# Reshaping a three-helix minibinder against a DUF306 protein

The starting design is a 63-residue minibinder that lays three helices against a DUF306 domain-containing protein from Alphaproteobacteria. Every structure and binding outcome here comes from computation, with no experiment behind it.

Target sequence: MNKKWKRLVLQCLGMGIGLGLLPNHAAAQRAVPLEPSLLEWTWWVTDFNGKTAGSEAPTFLLGDDNKIVTGKTACGTDWWATVTLDFPKIAITDVQATAYDCPHAKDVTKFLTVLESANRFKTSPEGLEILGSNGRRVLLMVSGG

Starting binder sequence: SERAVRHLALFALSLYVEGYDEPDFERGVRRMAPAIIERAGAPPEEMDRAADGLVRLYRELTA

Folding the sequences together gives this model.
Amino acid sequence: MNKKWKRLVLQCLGMGIGLGLLPNHAAAQRAVPLEPSLLEWTWWVTDFNGKTAGSEAPTFLLGDDNKIVTGKTACGTDWWATVTLDFPKIAITDVQATAYDCPHAKDVTKFLTVLESANRFKTSPEGLEILGSNGRRVLLMVSGG
Amino acid sequence: SERAVRHLALFALSLYVEGYDEPDFERGVRRMAPAIIERAGAPPEEMDRAADGLVRLYRELTA
């Protein structure tokens, strides 16, 4: 195991355990706000609204100021929106997109509509999940870096 | 790639904070590493070593 990467891993894990020497998931969760750092990478939407995205996965990226999210649609066109983050809460509003006219256009419309139902996010073994207000998963994403 | 390893570690830390058990933690880390390799172009050997290290560290912390 490379010493440089081991040091990085321990530093990241120490961020979550830093309030105590004991593994206390609830206390660690309160001590370190991890969600903005995770969102500062491009995420690829693999599922939305119960549907598996095809080879043309939309993308999702939090902007540097934590006020805007941007991405590509399944048509390869741009979308963007206003975001408000208050871990674990996320609100996405004012969704905008450039014109899209490709075979996937109906799926693009559904994807853009689903974004405004976002209520909170969490991580799971499947990836990064966005949940609606009823607790149902509306987006599943994998990291692209 | 230091950035790619850091991102995998942040994802793993989030799984740990959420309280997933060892099989679920390992599954998540080992599923995310290939995604980062493919989409970020991270060196596969480096990412595989990082995933192995994260799972081992989880076992040490939860033993």

Helix 1 provides much of the contact. Binder H7 sits against target W41 and W43, while binder F11, S14 and L15, with Y20 from the following loop, gather around the target's T123–G127 turn. Helix 2 follows target V142–G144, and helices 1 and 3 both meet the target's N-terminal helix. Each variant is built on and compared with the reference, the best design so far.

## R39Y

Binder R39, in helix 2, lies against target W44 and G144. With tyrosine here, predicted affinity is essentially unchanged, and the starting design remains the reference. The ring keeps both contacts and adds target V142, suggesting that it can stand in for arginine's long aliphatic stem.

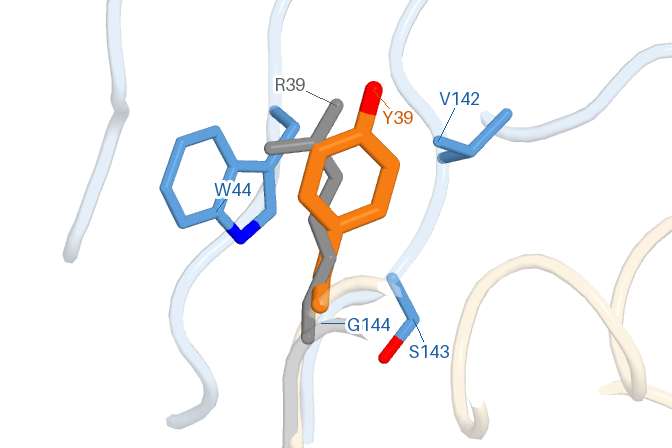
R39Y beside target W44, V142 and G144, with the old side chain gray, the new one orange and target residues blue. Throughout, dashed lines are the polar contacts of just the one model drawn; the discussion ignores those that don't recur across predictions.

## F11N

Binder F11, in helix 1, covers target T123 and G127. Replacing it with asparagine is predicted to destabilize the complex severely. N11 touches target L38 instead, binder Y20 loses its hydrogen bond to the target T123 backbone, and binder M32 leaves target V142 and S143. A small amide probably cannot fill the space that lets these neighbours seat properly.

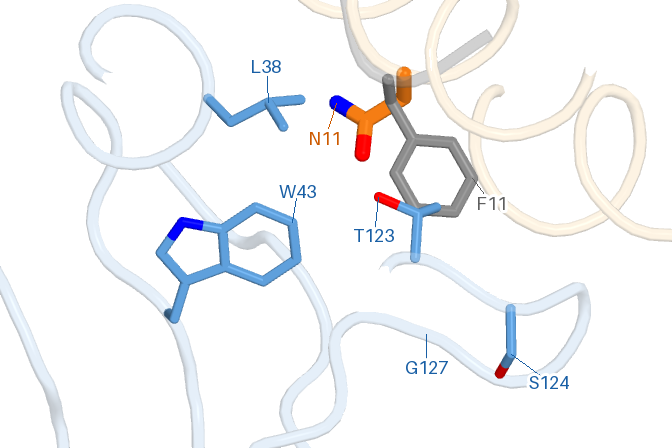
F11N among target L38, W43, T123 and G127.

## A4Q

Near the start of helix 1, binder A4 only grazes target W41. Glutamine makes no appreciable difference to predicted affinity and is not kept. It finds no lasting partner, and contacts elsewhere are traded: binder R3 gains a hydrogen bond to the target G145 backbone, while binder H7 loses target L38 and W43.

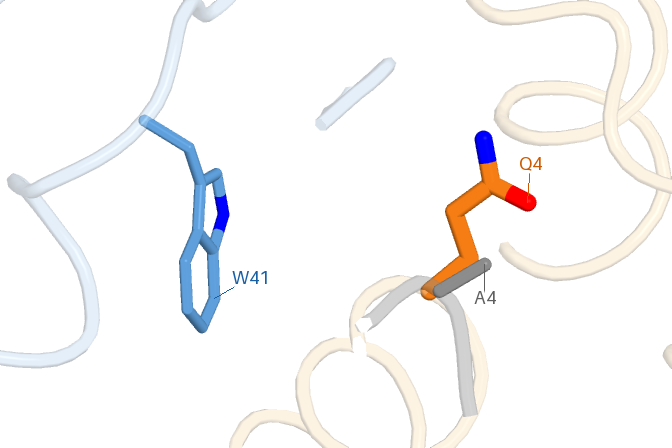
A4Q next to target W41.

## A4P

The same binder alanine, at the edge of target W41, now becomes proline. Predicted affinity increases, and this variant becomes the reference. P4 still only brushes the tryptophan, but the pose shifts and binder I36 reaches target S143. Proline is often tolerated in a helix's first turn, so the benefit may come from a constrained backbone that seats the binder differently.

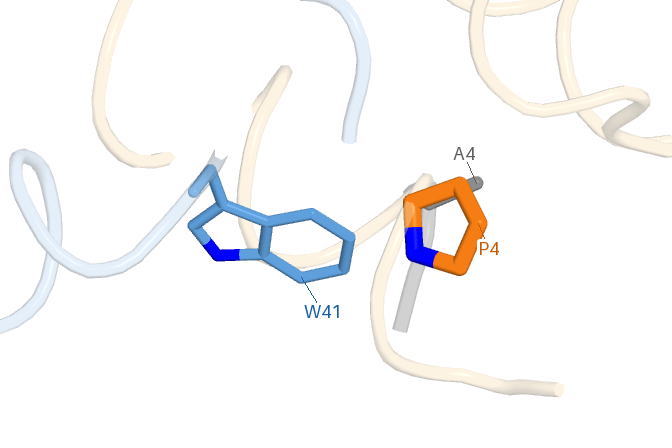
A4P next to target W41.

## A35S

Binder A35, in helix 2, rests on target V142. Serine leaves the predicted stability of the complex about where it was, so the reference stands. S35 retains that contact and adds a hydrogen bond to the target S143 backbone, which may only repay the cost of taking the hydroxyl out of water.

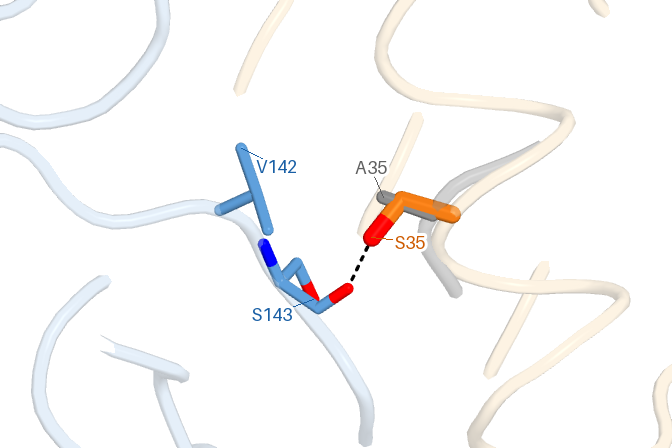
A35S beside target V142 and S143.

## F11V+V17W+A40E

In helix 1, binder F11 contacts target T123 and G127, and binder V17 skims target H25. In helix 2, A40 shares a backbone hydrogen bond with target G144. Changing them to valine, tryptophan and glutamate, respectively, sharply decreases predicted affinity. The binder can no longer be placed reliably, so there are no new contacts to interpret. Losing the F11 ring is a plausible cause, given F11N, but the substitutions cannot be separated.

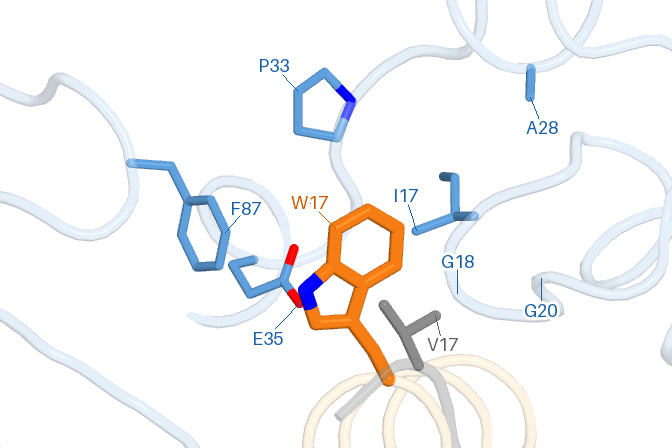
V17W with target residues including I17, A28, P33 and F87.

## H7D+R39Y+A40N

Binder H7 touches target W41 and W43 and hydrogen-bonds to target S143. Binder R39 lies on target W44 and G144, and binder A40 bonds to that glycine's backbone. Together, the three substitutions are predicted to destabilize the complex greatly.

D7 keeps the hydrogen bond but loses target W43, Y39 spreads over target W44, T46, A57 and V142, and N40 still bonds to target G144. Since R39Y alone was neutral, suspicion falls on H7D or A40N. A carboxylate beside tryptophans could be costly to desolvate.

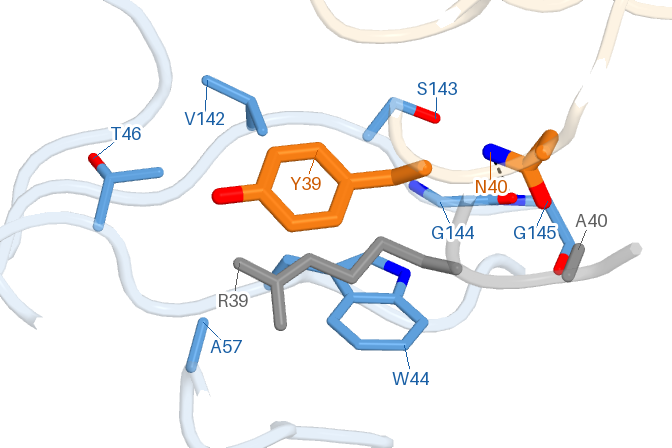
R39Y and A40N near target W44, T46, V142 and G144.

## R39K

Lysine preserves the charge of binder R39, which contacts target W44 and G144. Predicted affinity holds roughly level, and arginine stays in the reference. K39 makes the same contacts. Taken with R39Y, this suggests that the site needs some side-chain surface against the tryptophan, with no special requirement for a guanidinium group.

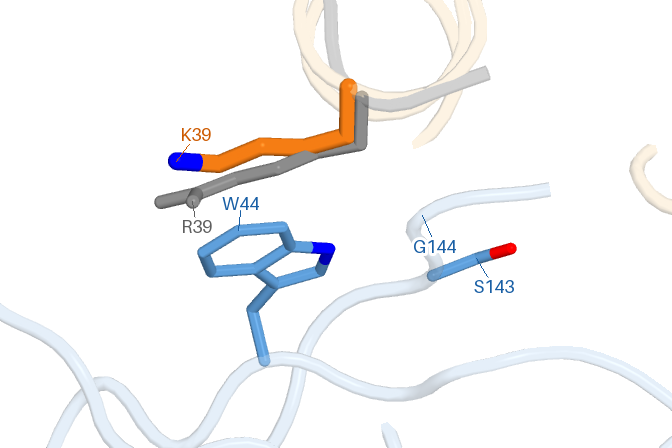
R39K beside target W44, S143 and G144.

## Y16F+A35S+R49P

This variant alters every helix. Binder Y16 touches target G20, binder A35 touches target V142, and binder R49, in helix 3, has no consistent partner. The combination is predicted to stabilize the complex, and all three substitutions join A4P in the reference.

F16 makes no lasting contact, S35 again bonds to the target S143 backbone, and P49 lightly meets target W5. Binder E18 also comes close to target E35, a pairing of like charges. A35S alone was neutral, so the gain probably involves another substitution, though the contacts offer no clear explanation.

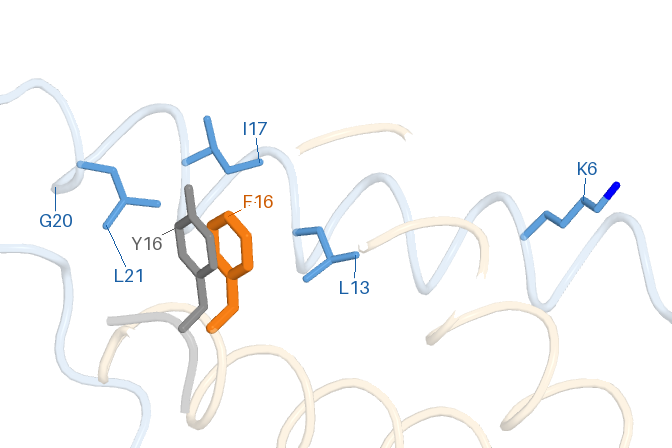
Y16F with target L13, I17, G20 and L21.

## A9N+E46D+L57M

Binder A9, in helix 1, contacts target V9. In helix 3, binder L57 lies against target V9, L10 and L13, while binder E46 has no regular contact. With all three replaced, predicted affinity decreases steeply. None of the new residues holds onto the target, and binder R6 and L13 lose target L8 and C12, respectively. The hydrophobic fit to the target's N-terminal helix appears to loosen, although no single substitution can be blamed.

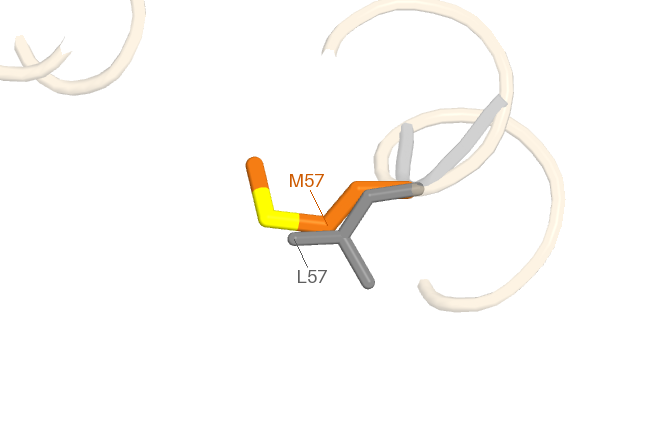
L57M, with the old binder laid onto the new pose and no target residue near enough to draw.

## F16Y

Binder F16, which has no persistent target contact, returns to the original tyrosine. Predicted affinity increases, making this the reference, with P4, S35 and P49 retained.

Y16 has no steady partner either, so direct contacts do not explain the gain. Elsewhere, binder L10 reaches target W41, and binder H7 exchanges target L38 and W43 for G145. Y16F therefore seems to have been a passenger in the earlier triple substitution, which points to R49P, alone or with A35S, as the useful part.

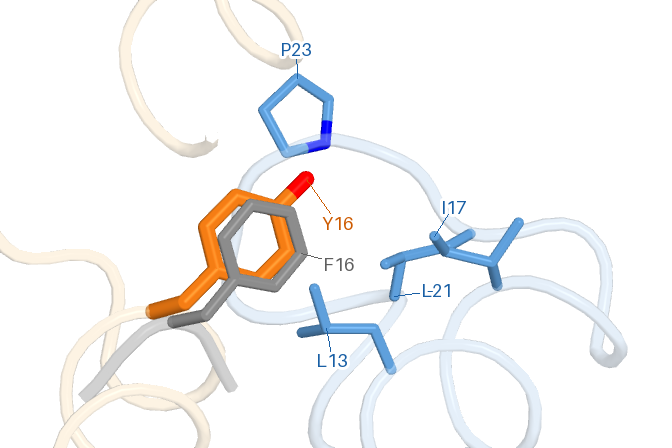
F16Y with target L13, I17, L21 and P23.

## S14L

Binder S14, in helix 1, nestles against target T123 and hydrogen-bonds to it. Leucine here is predicted to destabilize the complex markedly. It touches target L38 and T123, but the hydrogen bond is gone, the pose moves, and binder L10 and L13 lose target W41 and L34, respectively. Both the extra bulk and the missing hydroxyl may contribute.

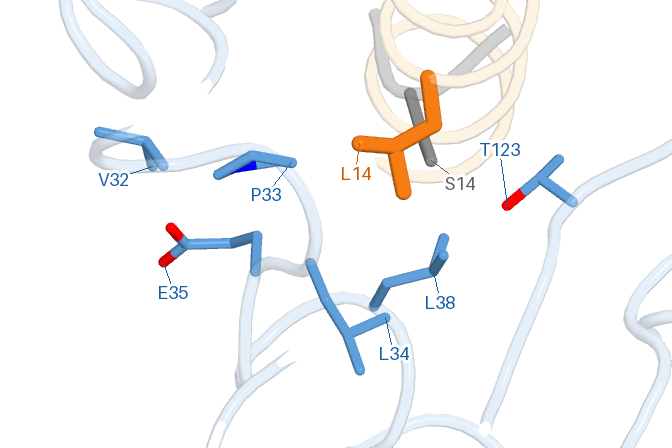
S14L among target L34, E35, L38 and T123.

## R27W

Binder R27, in helix 2, leans on target P125. When it becomes tryptophan, predicted affinity decreases, so arginine is retained. The indole keeps that contact and adds target E126, so lost packing is not the explanation. A flexible, positive side chain may simply suit the neighbourhood of that glutamate better.

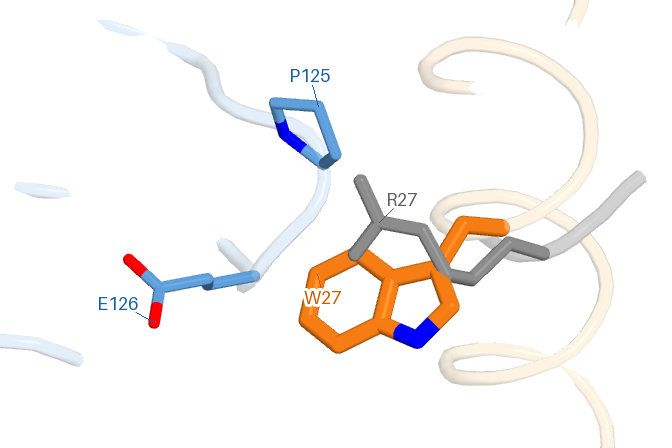
R27W beside target P125 and E126.

## H7Y

In the current reference, binder H7 contacts target W41 and G145. Tyrosine brings a large decrease in predicted affinity. Y7 retains only the tryptophan contact, while binder L10 loses target W41 and binder I36 loses target S143. The longer ring probably fits poorly where helices 1 and 2 meet the target's C-terminus.

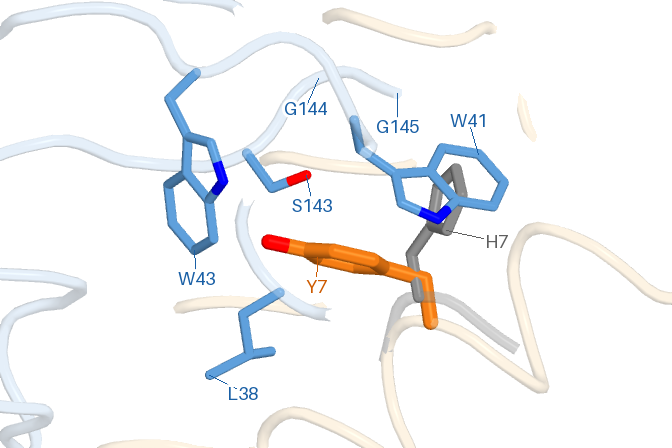
H7Y among target W41, W43, S143 and G145.

## E2R+L10A+Y20H

In helix 1, binder E2 grazes target K4 and L8, and binder L10 bridges target C12 and W41. Binder Y20 bonds to the target T123 backbone and lies over target S124 and P125. Substituting all three is predicted to destabilize the complex strongly.

In the shifted pose, R2 has no stable contact and A10 only brushes target L38. H20 keeps the hydrogen bond but loses the packing. Reduced hydrophobic contact at positions 10 and 20 is a likely cost, and arginine near target K4 may add repulsion, but their shares are unknown.

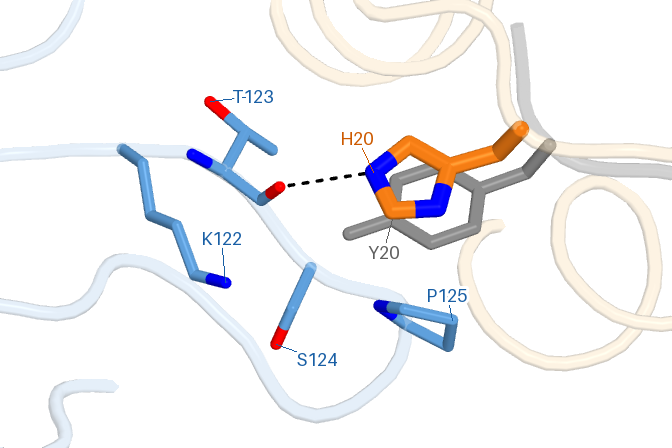
Y20H beside target K122, T123, S124 and P125.

## Y20E

Here only binder Y20 changes, putting glutamate where the loop's aromatic ring meets target T123, S124 and P125. Predicted affinity falls a long way, and no dependable bound arrangement emerges. Glutamate offers neither a flat face for the proline nor a hydroxyl to donate a hydrogen bond, which suggests that tyrosine anchors this end of the interface.

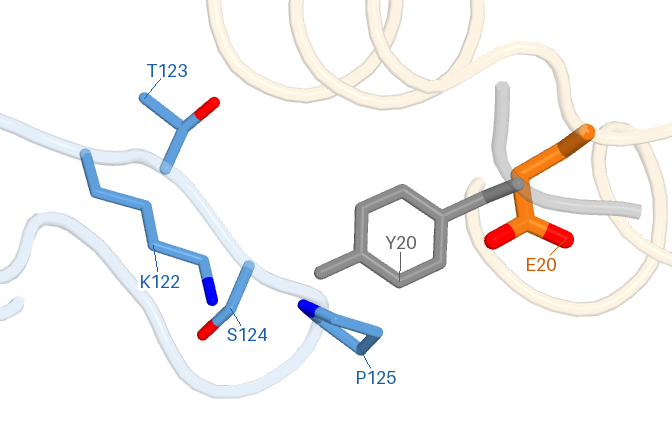
Y20E with target K122, T123, S124 and P125.

## G19S

Binder G19, in the loop just before Y20, has no sustained contact with the target. Serine is predicted to destabilize the complex severely, and glycine stays. The binder's placement becomes uncertain, so contacts cannot supply a reason. Glycine may allow a backbone turn that presents Y20 to the target and that serine would strain.

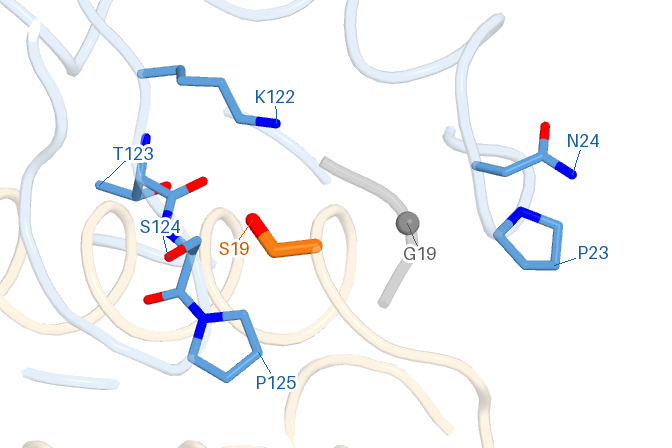
G19S laid onto the earlier design's pose, with target P23, N24 and K122–P125.

## The resulting design: A4P+A35S+R49P

The best design overall is the reference established by F16Y. Its predicted affinity is far higher than that of the starting design, and its interface is modelled with confidence.

Final binder sequence: SERPVRHLALFALSLYVEGYDEPDFERGVRRMAPSIIERAGAPPEEMDPAADGLVRLYRELTA

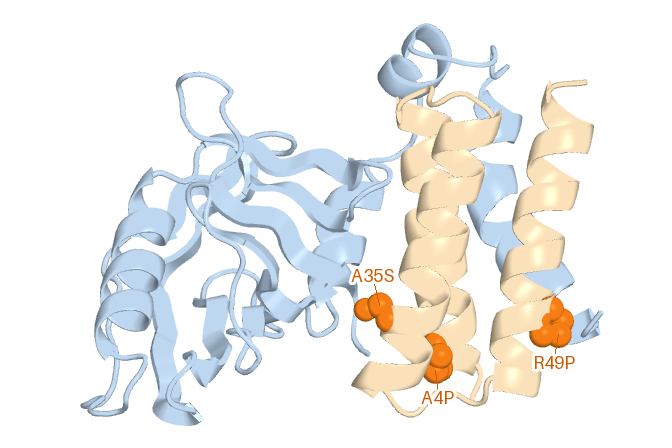
The whole final complex, with the target pale blue, the binder pale orange and side chains that differ from the start as orange spheres.

## What this target wants from a binder

The predictions favor a close fit around the target's T123–G127 turn. On the binder, that means phenylalanine at 11, a small hydrogen-bonding serine at 14, and tyrosine at 20 preceded by glycine, with arginine preferred to tryptophan at 27. Near target W41, they favor histidine at binder position 7. Nonpolar side chains at binder positions 9, 10 and 57 appear to suit the target's N-terminal helix, though that evidence comes only from combined substitutions.

There is more freedom at the margins. Binder position 39 accepts arginine, lysine or tyrosine, and 35 accepts alanine or serine. Proline is favored at 4, and at 49 in the company of S35, despite little direct contact. The predictions argue against adding bulk at 7 or 14, replacing the rings at 11 or 20 with smaller polar groups, or giving position 19 a side chain.